The target is a thioredoxin family protein from Bacillaceae, or possibly one domain of it, with the sequence MVKEISQTDISKLQTSSKKSVVFFYTPLCGTCKLASQMLKITDEALGAESIELFECNLNLHPEMAVQWEIESVPCLLFISGGKVREKLYSFRSVDYIFEKLQVFFTVK

The starting binder is a nanobody with the sequence QVQLVESGGGLVQAGGSLRLSCAASGFTYRIESDAWYRQAPGKEREWVAAILFDESLIKYADSVKGRFTISRDNAKNTVYLQMNSLKPEDTAVYYCYVLAGRIYWGQGTQVTVSA

The predicted pose of the binder on its target:
């Protein structure tokens, strides 16, 4: 399940050794709605495998835009060890996002 | 074409005040939020204050709470930063930030606070 990011979660992104994925959006962004639907389908397809998948309304967390160098929404940010591993602005398809998430969480 | 025009920077003595403005034009998408950032020499750009377009949420960095006030005039599509009780550590280039699908940055305005 994609969880709306909390201030506690944000603090942990910088210090955690675990892999996390953050979906940046805004409520008025039409393409963000489509991207969100793709992400929800992908999350359900991943099933019982628990992954740290967050969503972040960038209007409420402007500090993250500079910290993680976010240029636009929608954006899918892949973080491990406090560092950006990949940053996607094009979601393409459910199959594409599924592959990205599966590879990220299974490869060390 | 999107334009952000910042103004109001300058040199002031500690304890003084400045009012920054950022006039936005040329947007074809709805502005959702505005913010101010600043960058001191040799430091990372840091967030200062943010405001939603409908003003339902206003946030400040701890270092400026009680001294700075962000506001906007929706008719003029302009965001303001009223800076009171200025300190030398407030010296920086201040950048306007607008979120409207993309993030747009102004070119920056220098604020210098002398002891």
């Amino acid at each position: 399940m994609v969880k709306e990011i909390s201030q506690t979660d944000i603090s942990k992104l910088q210090t955690s050794s675990k892999k996390s994925v953050v979906f940046f959006y805004t409520p008025l962004c039409g393409t963000c709605k489509l991207a969100s639907q793709m992400l929800k389908i992908t999350d359900e397809a991943l099933g019982a495998e628990s992954i740290e998948l967050f969503e972040c309304n960038l209007n409420l967390h402007p500090e993250m835009a500079v910290q993680w160098e976010i240029e636009s929404v929608p954006c899918l940010l892949f973080i491990s060890g406090g560092k950006v591993r990949e940053k996607l602005y094009s979601f393409r398809s459910v199959d594409y996002i599924f592959e990205k998430l599966q590879v990220f969480f299974t490869v060390k | 074409q999107v334009q952000l025009v910042e103004s109001g920077g300058g040199l002031v003595q500690a304890g003084g005040s400045l009012r920054l403005s950022c006039a936005a034009s040329g947007f074809t998408y709805r502005i959702e939020s505005d913010a101010w950032y600043r960058q001191a020499p040799g430091k990372e750009r840091e967030w200062v204050a943010a405001i939603l377009f409908d003003e339902s949420l206003i946030k400040y960095a701890d270092s400026v709470k009680g001294r700075f006030t962000i506001s906007r005039d929706n008719a003029k599509n302009t965001v303001y930063l009223q800076m009171n009780s200025l300190k030398p550590e407030d010296t920086a280039v201040y950048y306007c930030y607008v979120l409207a699908g993309r993030i747009y940055w102004g070119q920056g305005t220098q604020v210098t606070v002398s002891a």

Residues are numbered sequentially along each chain rather than by an antibody scheme. On the target, the site comprises the loop stretches Thr26 to Cys29 and Ile70 to Val73, and a largely helical patch from Leu58 to Val66. The binder's CDR1 meets the first loop, CDR3 pairs backbones with the second, and all three CDRs join the framework in covering the patch. Nothing here is measured: the structures are predicted, and the effect of each change is inferred from the predicted interface. Every variant is built on and compared with the reference, the best design up to that point.

With R30P, in CDR1, the modelled interaction gets stronger. The binder's Arg30 lies against the target's Leu28, whereas the proline has no steady contact, and the framework's Tyr37 gains a hydrogen bond to the backbone of target Glu63. Proline restricts the backbone and may help hold the loop in a suitable shape. This variant becomes the reference.

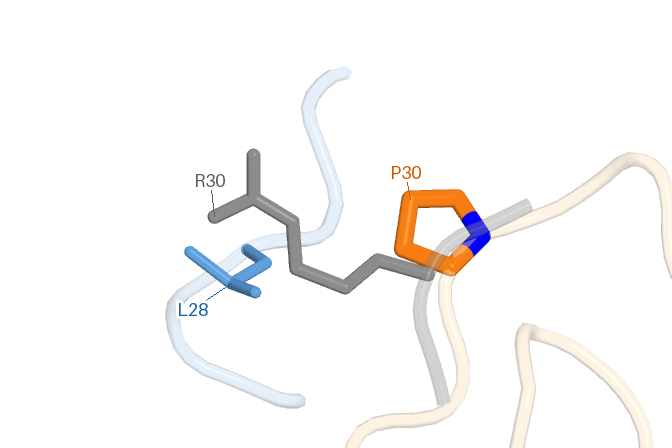
R30P beside target Leu28, with the old side chain in gray, the new one in orange and target residues in blue. Here and below, any dashes link polar atoms that lie close in one sampled model; the description keeps to bonds found in a majority of the models.

The CDR3 pair Y97I/I103T weakens the modelled interaction. Tyr97 covers the target's Pro62 and Ala65, but isoleucine only grazes Val66. Thr103 hydrogen bonds to the backbone of target Ile70 and Glu71, and the binder's Arg45 gains a salt bridge to Glu69, while Tyr37 loses both its hydrogen bonds. The new polar contacts apparently fail to repay the losses, though the blame cannot be divided between the edits.

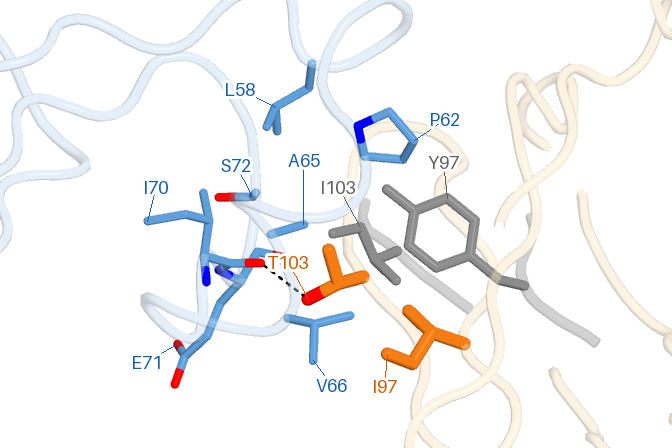
Y97I/I103T with target Pro62, Ala65, Val66, Ile70 and Glu71.

Y29N, in CDR1, leaves the modelled interaction about the same. The tyrosine only brushes target Leu28, Cys29 and Gly30, and asparagine makes no lasting contact, so the ring seems dispensable. The reference is unchanged.

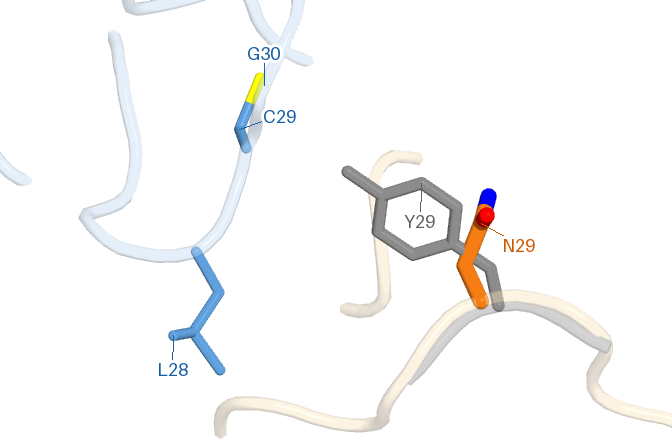
Y29N near target Leu28, Cys29 and Gly30.

Under Y29F/E32I/Y97N the modelled interaction becomes much weaker, and the binder can no longer be placed reliably. Besides trimming position 29 and removing the Tyr97 ring, this variant gives up Glu32 in CDR1, which hydrogen bonds to target Thr26 and the Leu28 backbone. An isoleucine side chain can make neither bond, but three simultaneous edits leave the cause open.

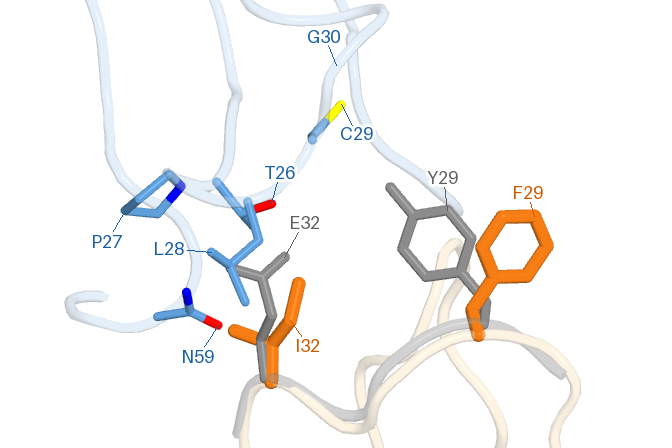
Y29F and E32I laid onto the earlier design's pose, with target Thr26 to Gly30 and Asn59.

Y29K/L57Y strengthens the modelled interaction. Lys29 finds no regular partner. In CDR2, Tyr57 rests on target Leu60 as the leucine did, while the binder's Leu52 now also reaches Leu60 and its Ala50 meets Pro62. A broader ring may settle CDR2 against this nonpolar surface, although neither edit is tested alone. Both enter the reference.

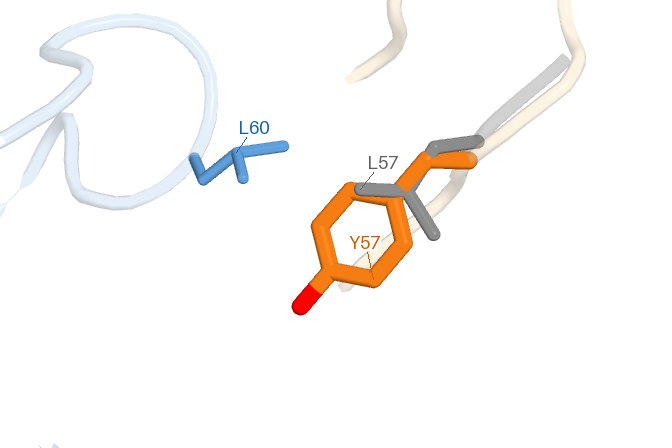
L57Y against target Leu60.

The single edit E32L makes the modelled interaction far weaker, with no dependable pose. In this reference Glu32 lies against target Thr26 and Leu28 and hydrogen bonds to Thr26, Asn59 and the Leu28 backbone. Leucine offers similar bulk without acceptor atoms, which suggests that the carboxylate's bonds anchor CDR1.

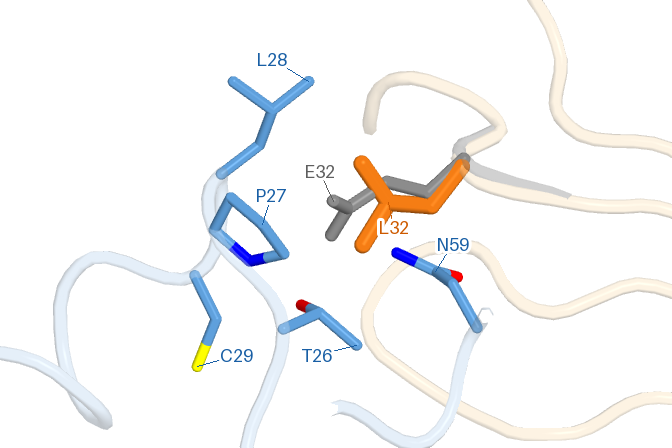
E32L laid onto the earlier design's pose, with target Thr26, Leu28 and Asn59.

I103D brings a large weakening of the modelled interaction and leaves the pose uncertain. Ile103 pairs its backbone with that of target Glu71 and also packs against that residue. Aspartate probably suffers from the loss of nonpolar surface and from bringing a negative charge close to a glutamate.

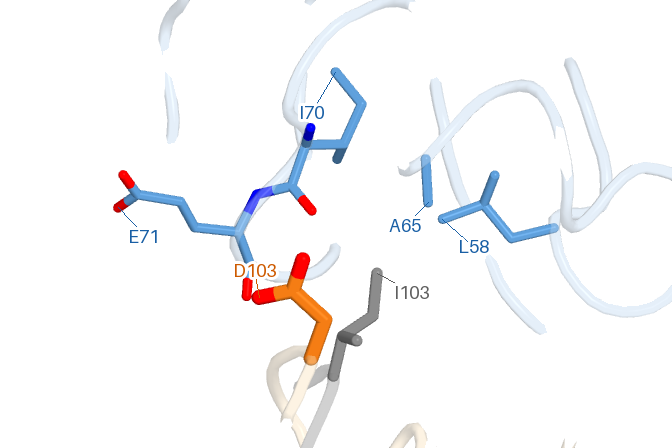
I103D with target Leu58, Ala65, Ile70 and Glu71.

After Y97N/G101E, both in CDR3, the modelled interaction is essentially unchanged. Asn97 gives up the contacts with target Pro62 and Ala65, although the binder's Tyr37 now packs on Pro62. Glu101 keeps the glycine's backbone bond to target Val73 and adds contact with Cys29. A gain may be offsetting a loss, and position 101 evidently has room for a side chain. Neither edit is kept.

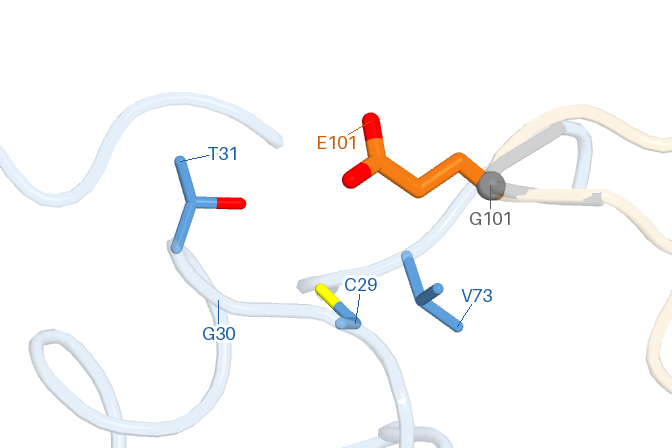
G101E with target Cys29, Gly30, Thr31 and Val73.

For G101L/I103W the modelled interaction is much weaker. Both backbone bonds survive, Leu101 touches target Cys29, and Trp103 reaches Leu58, Pro62 and Ala65. However, the binder's Tyr97 loses Pro62 and Ala65, and its framework Trp105 loses Val66. The bulky indole seems to displace its neighbours, so its new contacts come at the expense of existing ones.

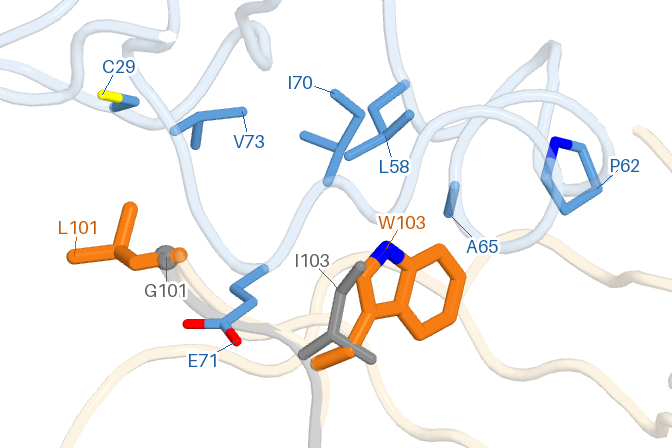
G101L/I103W with target Cys29, Leu58, Pro62, Ala65, Glu71 and Val73.

Y97Q/I103K sharply weakens the modelled interaction, and no trustworthy pose emerges. Two residues that pack against the target become flexible and polar. Lysine might be expected to suit target Glu71, but any such attraction does not rescue this pair.

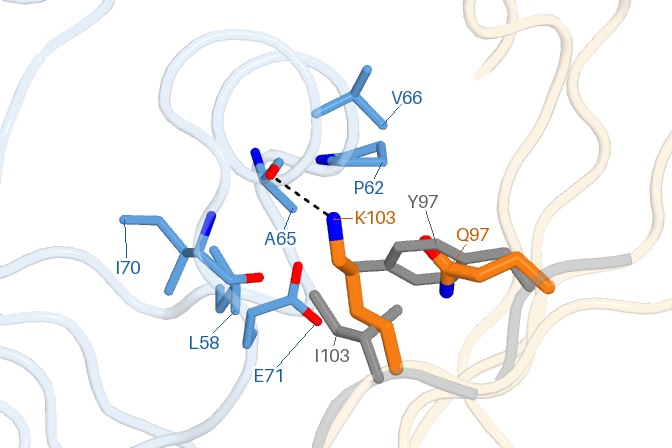
Y97Q/I103K with target Pro62, Ala65, Ile70 and Glu71.

R102K, in CDR3, makes little difference to the modelled interaction. Arginine lies against target Ser72, while lysine skims Glu71 and Ser72. The charge is conserved and the guanidinium group appears unnecessary. The reference retains arginine.

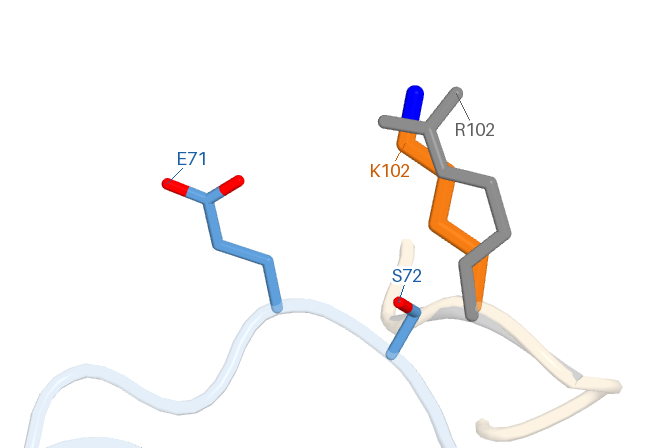
R102K beside target Glu71 and Ser72.

With K59Y, in CDR2, the modelled interaction weakens. The binder's Lys59 forms a salt bridge with target Glu63 and a hydrogen bond to the Leu60 backbone. Tyrosine instead bonds to the backbone of target Asn59 and covers Leu60 and Pro62, while the binder's Ala50 loses Pro62. The added packing seems a poor exchange for the charge pair.

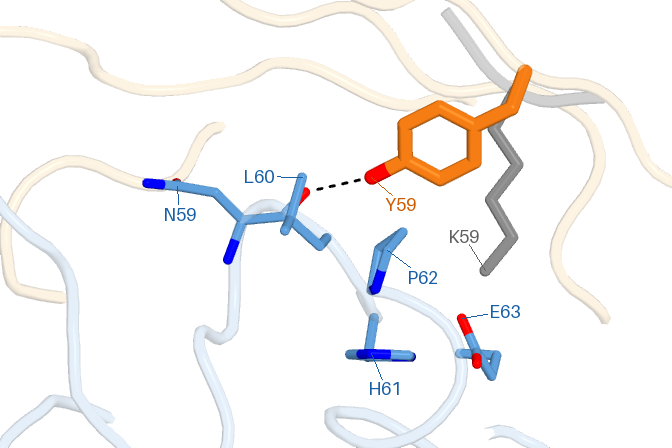
K59Y with target Asn59, Leu60, Pro62 and Glu63.

K59I weakens the modelled interaction greatly. Isoleucine touches only target Pro62 and replaces neither of the lysine's polar bonds. Taken with tyrosine, this suggests that a hydrogen bond donor is valuable here, and a charged one more so.

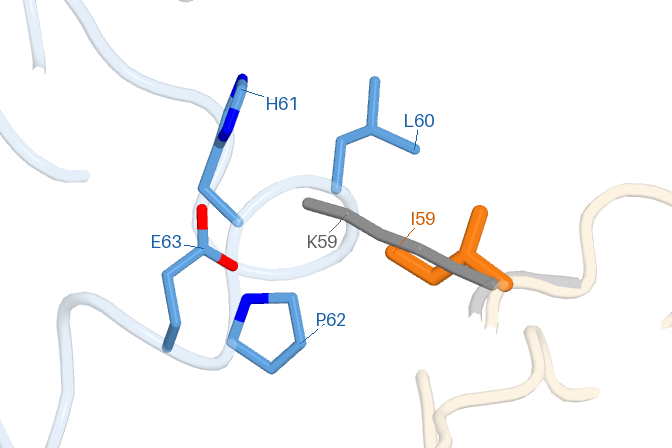
K59I with target Leu60, Pro62 and Glu63.

The combination L52V/G101S/I103D gives a far weaker modelled interaction and no reliable placement. Valine shortens a CDR2 side chain that contacts target Asn59 and Leu60, and serine replaces the glycine bonded to Val73. Since I103D has a comparable effect alone, little can be learned about its companions.

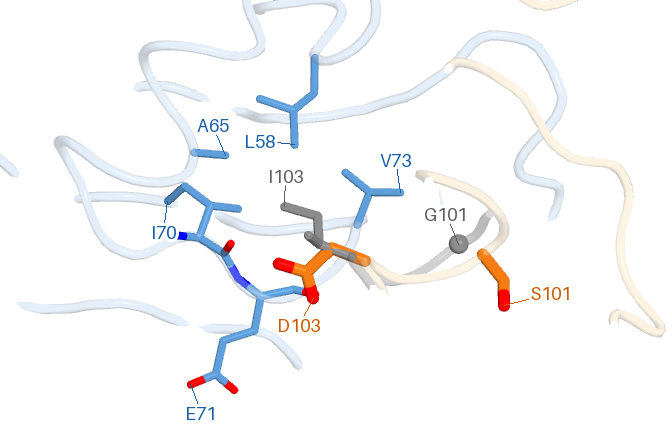
G101S and I103D laid onto the earlier design's pose, with target Ile70, Glu71 and Val73.

E32R/A35G/Y97F leaves the modelled interaction much weaker and the pose unresolved. Ala35, in CDR1, only just reaches target Pro62, and phenylalanine preserves the ring at 97. Arginine, however, puts a long, positive donor where Glu32 accepts hydrogen bonds. It is the likeliest cause given E32L, although it is not isolated.

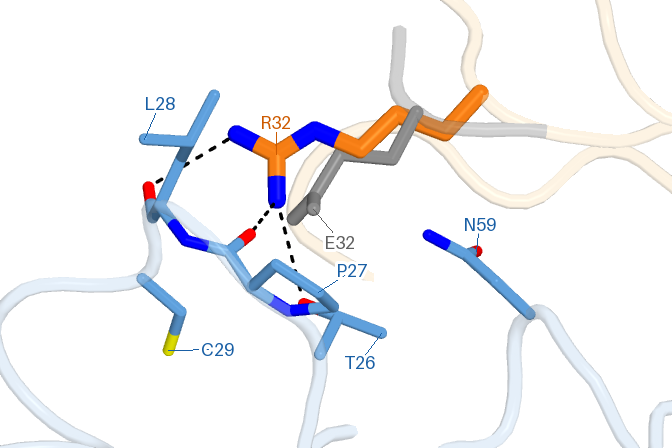
E32R with target Thr26, Leu28 and Asn59.

With K29N/E55G/G101F, the modelled interaction grows stronger. Position 29 and position 55, in CDR2, have no steady target contact before or after. Phe101 preserves the backbone bond to target Val73 and lays its ring on Leu28 and Cys29. Covering this nonpolar surface is the most visible explanation, but the other edits could act through loop shape or charge. All three pass into the reference.

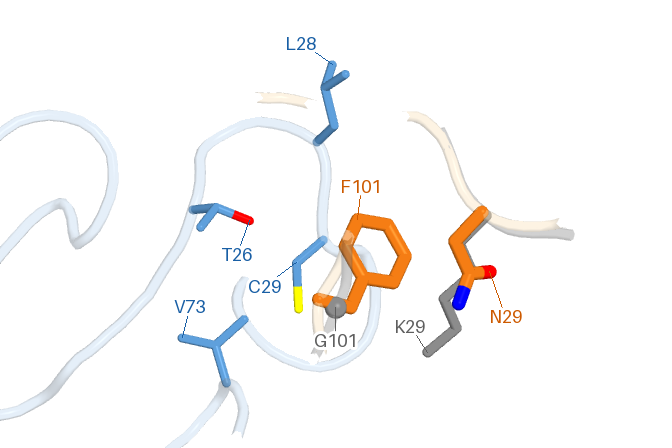
K29N and G101F with target Thr26, Leu28, Cys29 and Val73.

Y97F on its own weakens the modelled interaction. Phenylalanine keeps the contact with target Ala65 but loses Pro62. No hydrogen bond to the target is seen for the tyrosine, so its hydroxyl may serve to extend or position the ring.

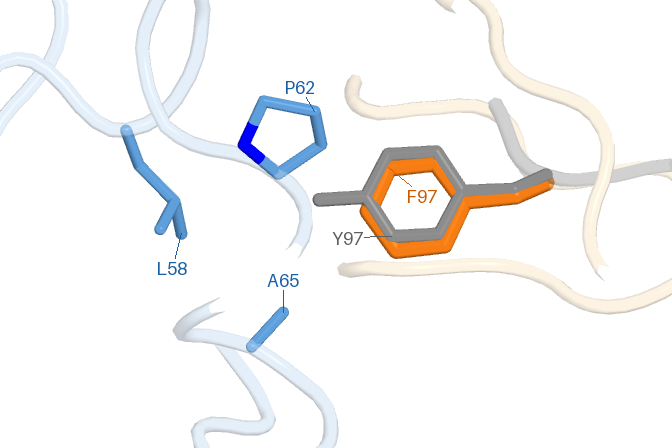
Y97F with target Leu58, Pro62 and Ala65.

P30S/Y97D/L99K produces a much weaker modelled interaction. Pro30, which in this reference rests on target Leu28, gives way to a serine that scarcely reaches it, and Asp97 has no stable contact. In CDR3, Leu99 spans target Thr26, Leu58 and Asn59, whereas lysine keeps only Leu58. The unedited Phe101 also loses its packing and its backbone bond, suggesting that two charges on this packing surface unseat the loop.

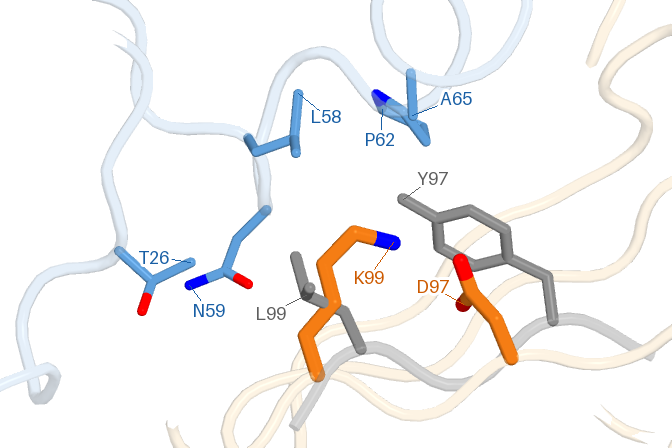
Y97D and L99K with target Thr26, Leu58, Asn59, Pro62 and Ala65.

Under R102G the modelled interaction gets weaker. Both residues touch target Glu71 and Ser72 only lightly here, so the contacts do not explain the result. Because lysine is tolerated, the loss of positive charge near Glu71 or the greater flexibility of glycine could be responsible.

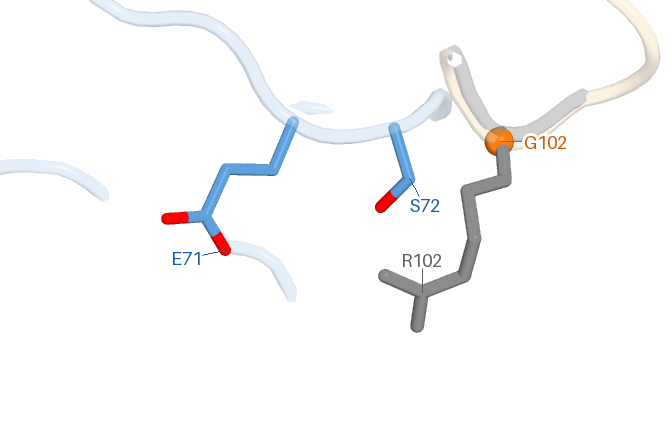
R102G beside target Glu71 and Ser72.

The best design overall is the reference established by K29N/E55G/G101F. It differs from the start by Y29N/R30P/E55G/L57Y/G101F, and its modelled interaction is far stronger, with a confidently predicted interface. Its sequence is QVQLVESGGGLVQAGGSLRLSCAASGFTNPIESDAWYRQAPGKEREWVAAILFDGSYIKYADSVKGRFTISRDNAKNTVYLQMNSLKPEDTAVYYCYVLAFRIYWGQGTQVTVSA

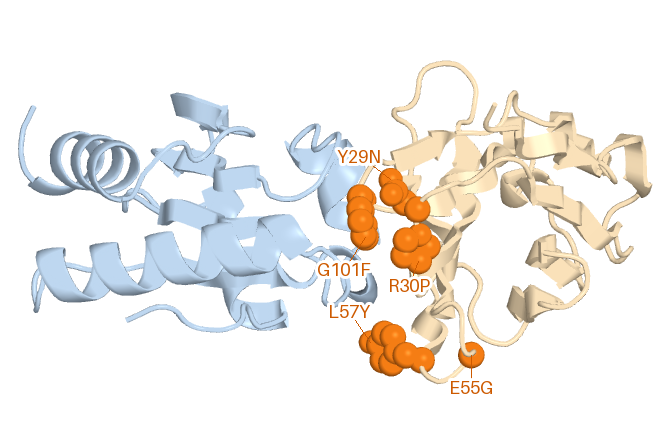
The final complex, with the target in pale blue, the binder in pale orange and the side chains that differ from the start as orange spheres.

Against this target, the predictions favor two polar anchors on the binder: Glu32, accepting hydrogen bonds from the Thr26 to Leu28 loop, and Lys59, pairing with target Glu63. They also favor close packing over the helical patch, with Tyr97 on target Pro62 and Ala65 and Leu99 by Leu58, supported by the unedited framework residues Tyr37, Trp47 and Trp105. CDR3 should keep its backbone bonds to target Val73 and Glu71, with a medium-sized nonpolar residue at 103 and arginine or lysine at 102. Proline is preferred to arginine at 30, and aromatic rings at 57 and 101, facing target Leu60 and Leu28/Cys29 respectively, accompany predicted gains, although neither is tested alone. Position 29 appears permissive. The changes to avoid are nonpolar replacements of either anchor, aspartate at 103, glycine at 102, loss of the Tyr97 hydroxyl and, on the evidence of combined edits, lysine at 99 or 103 and bulk at 103 that crowds its neighbours.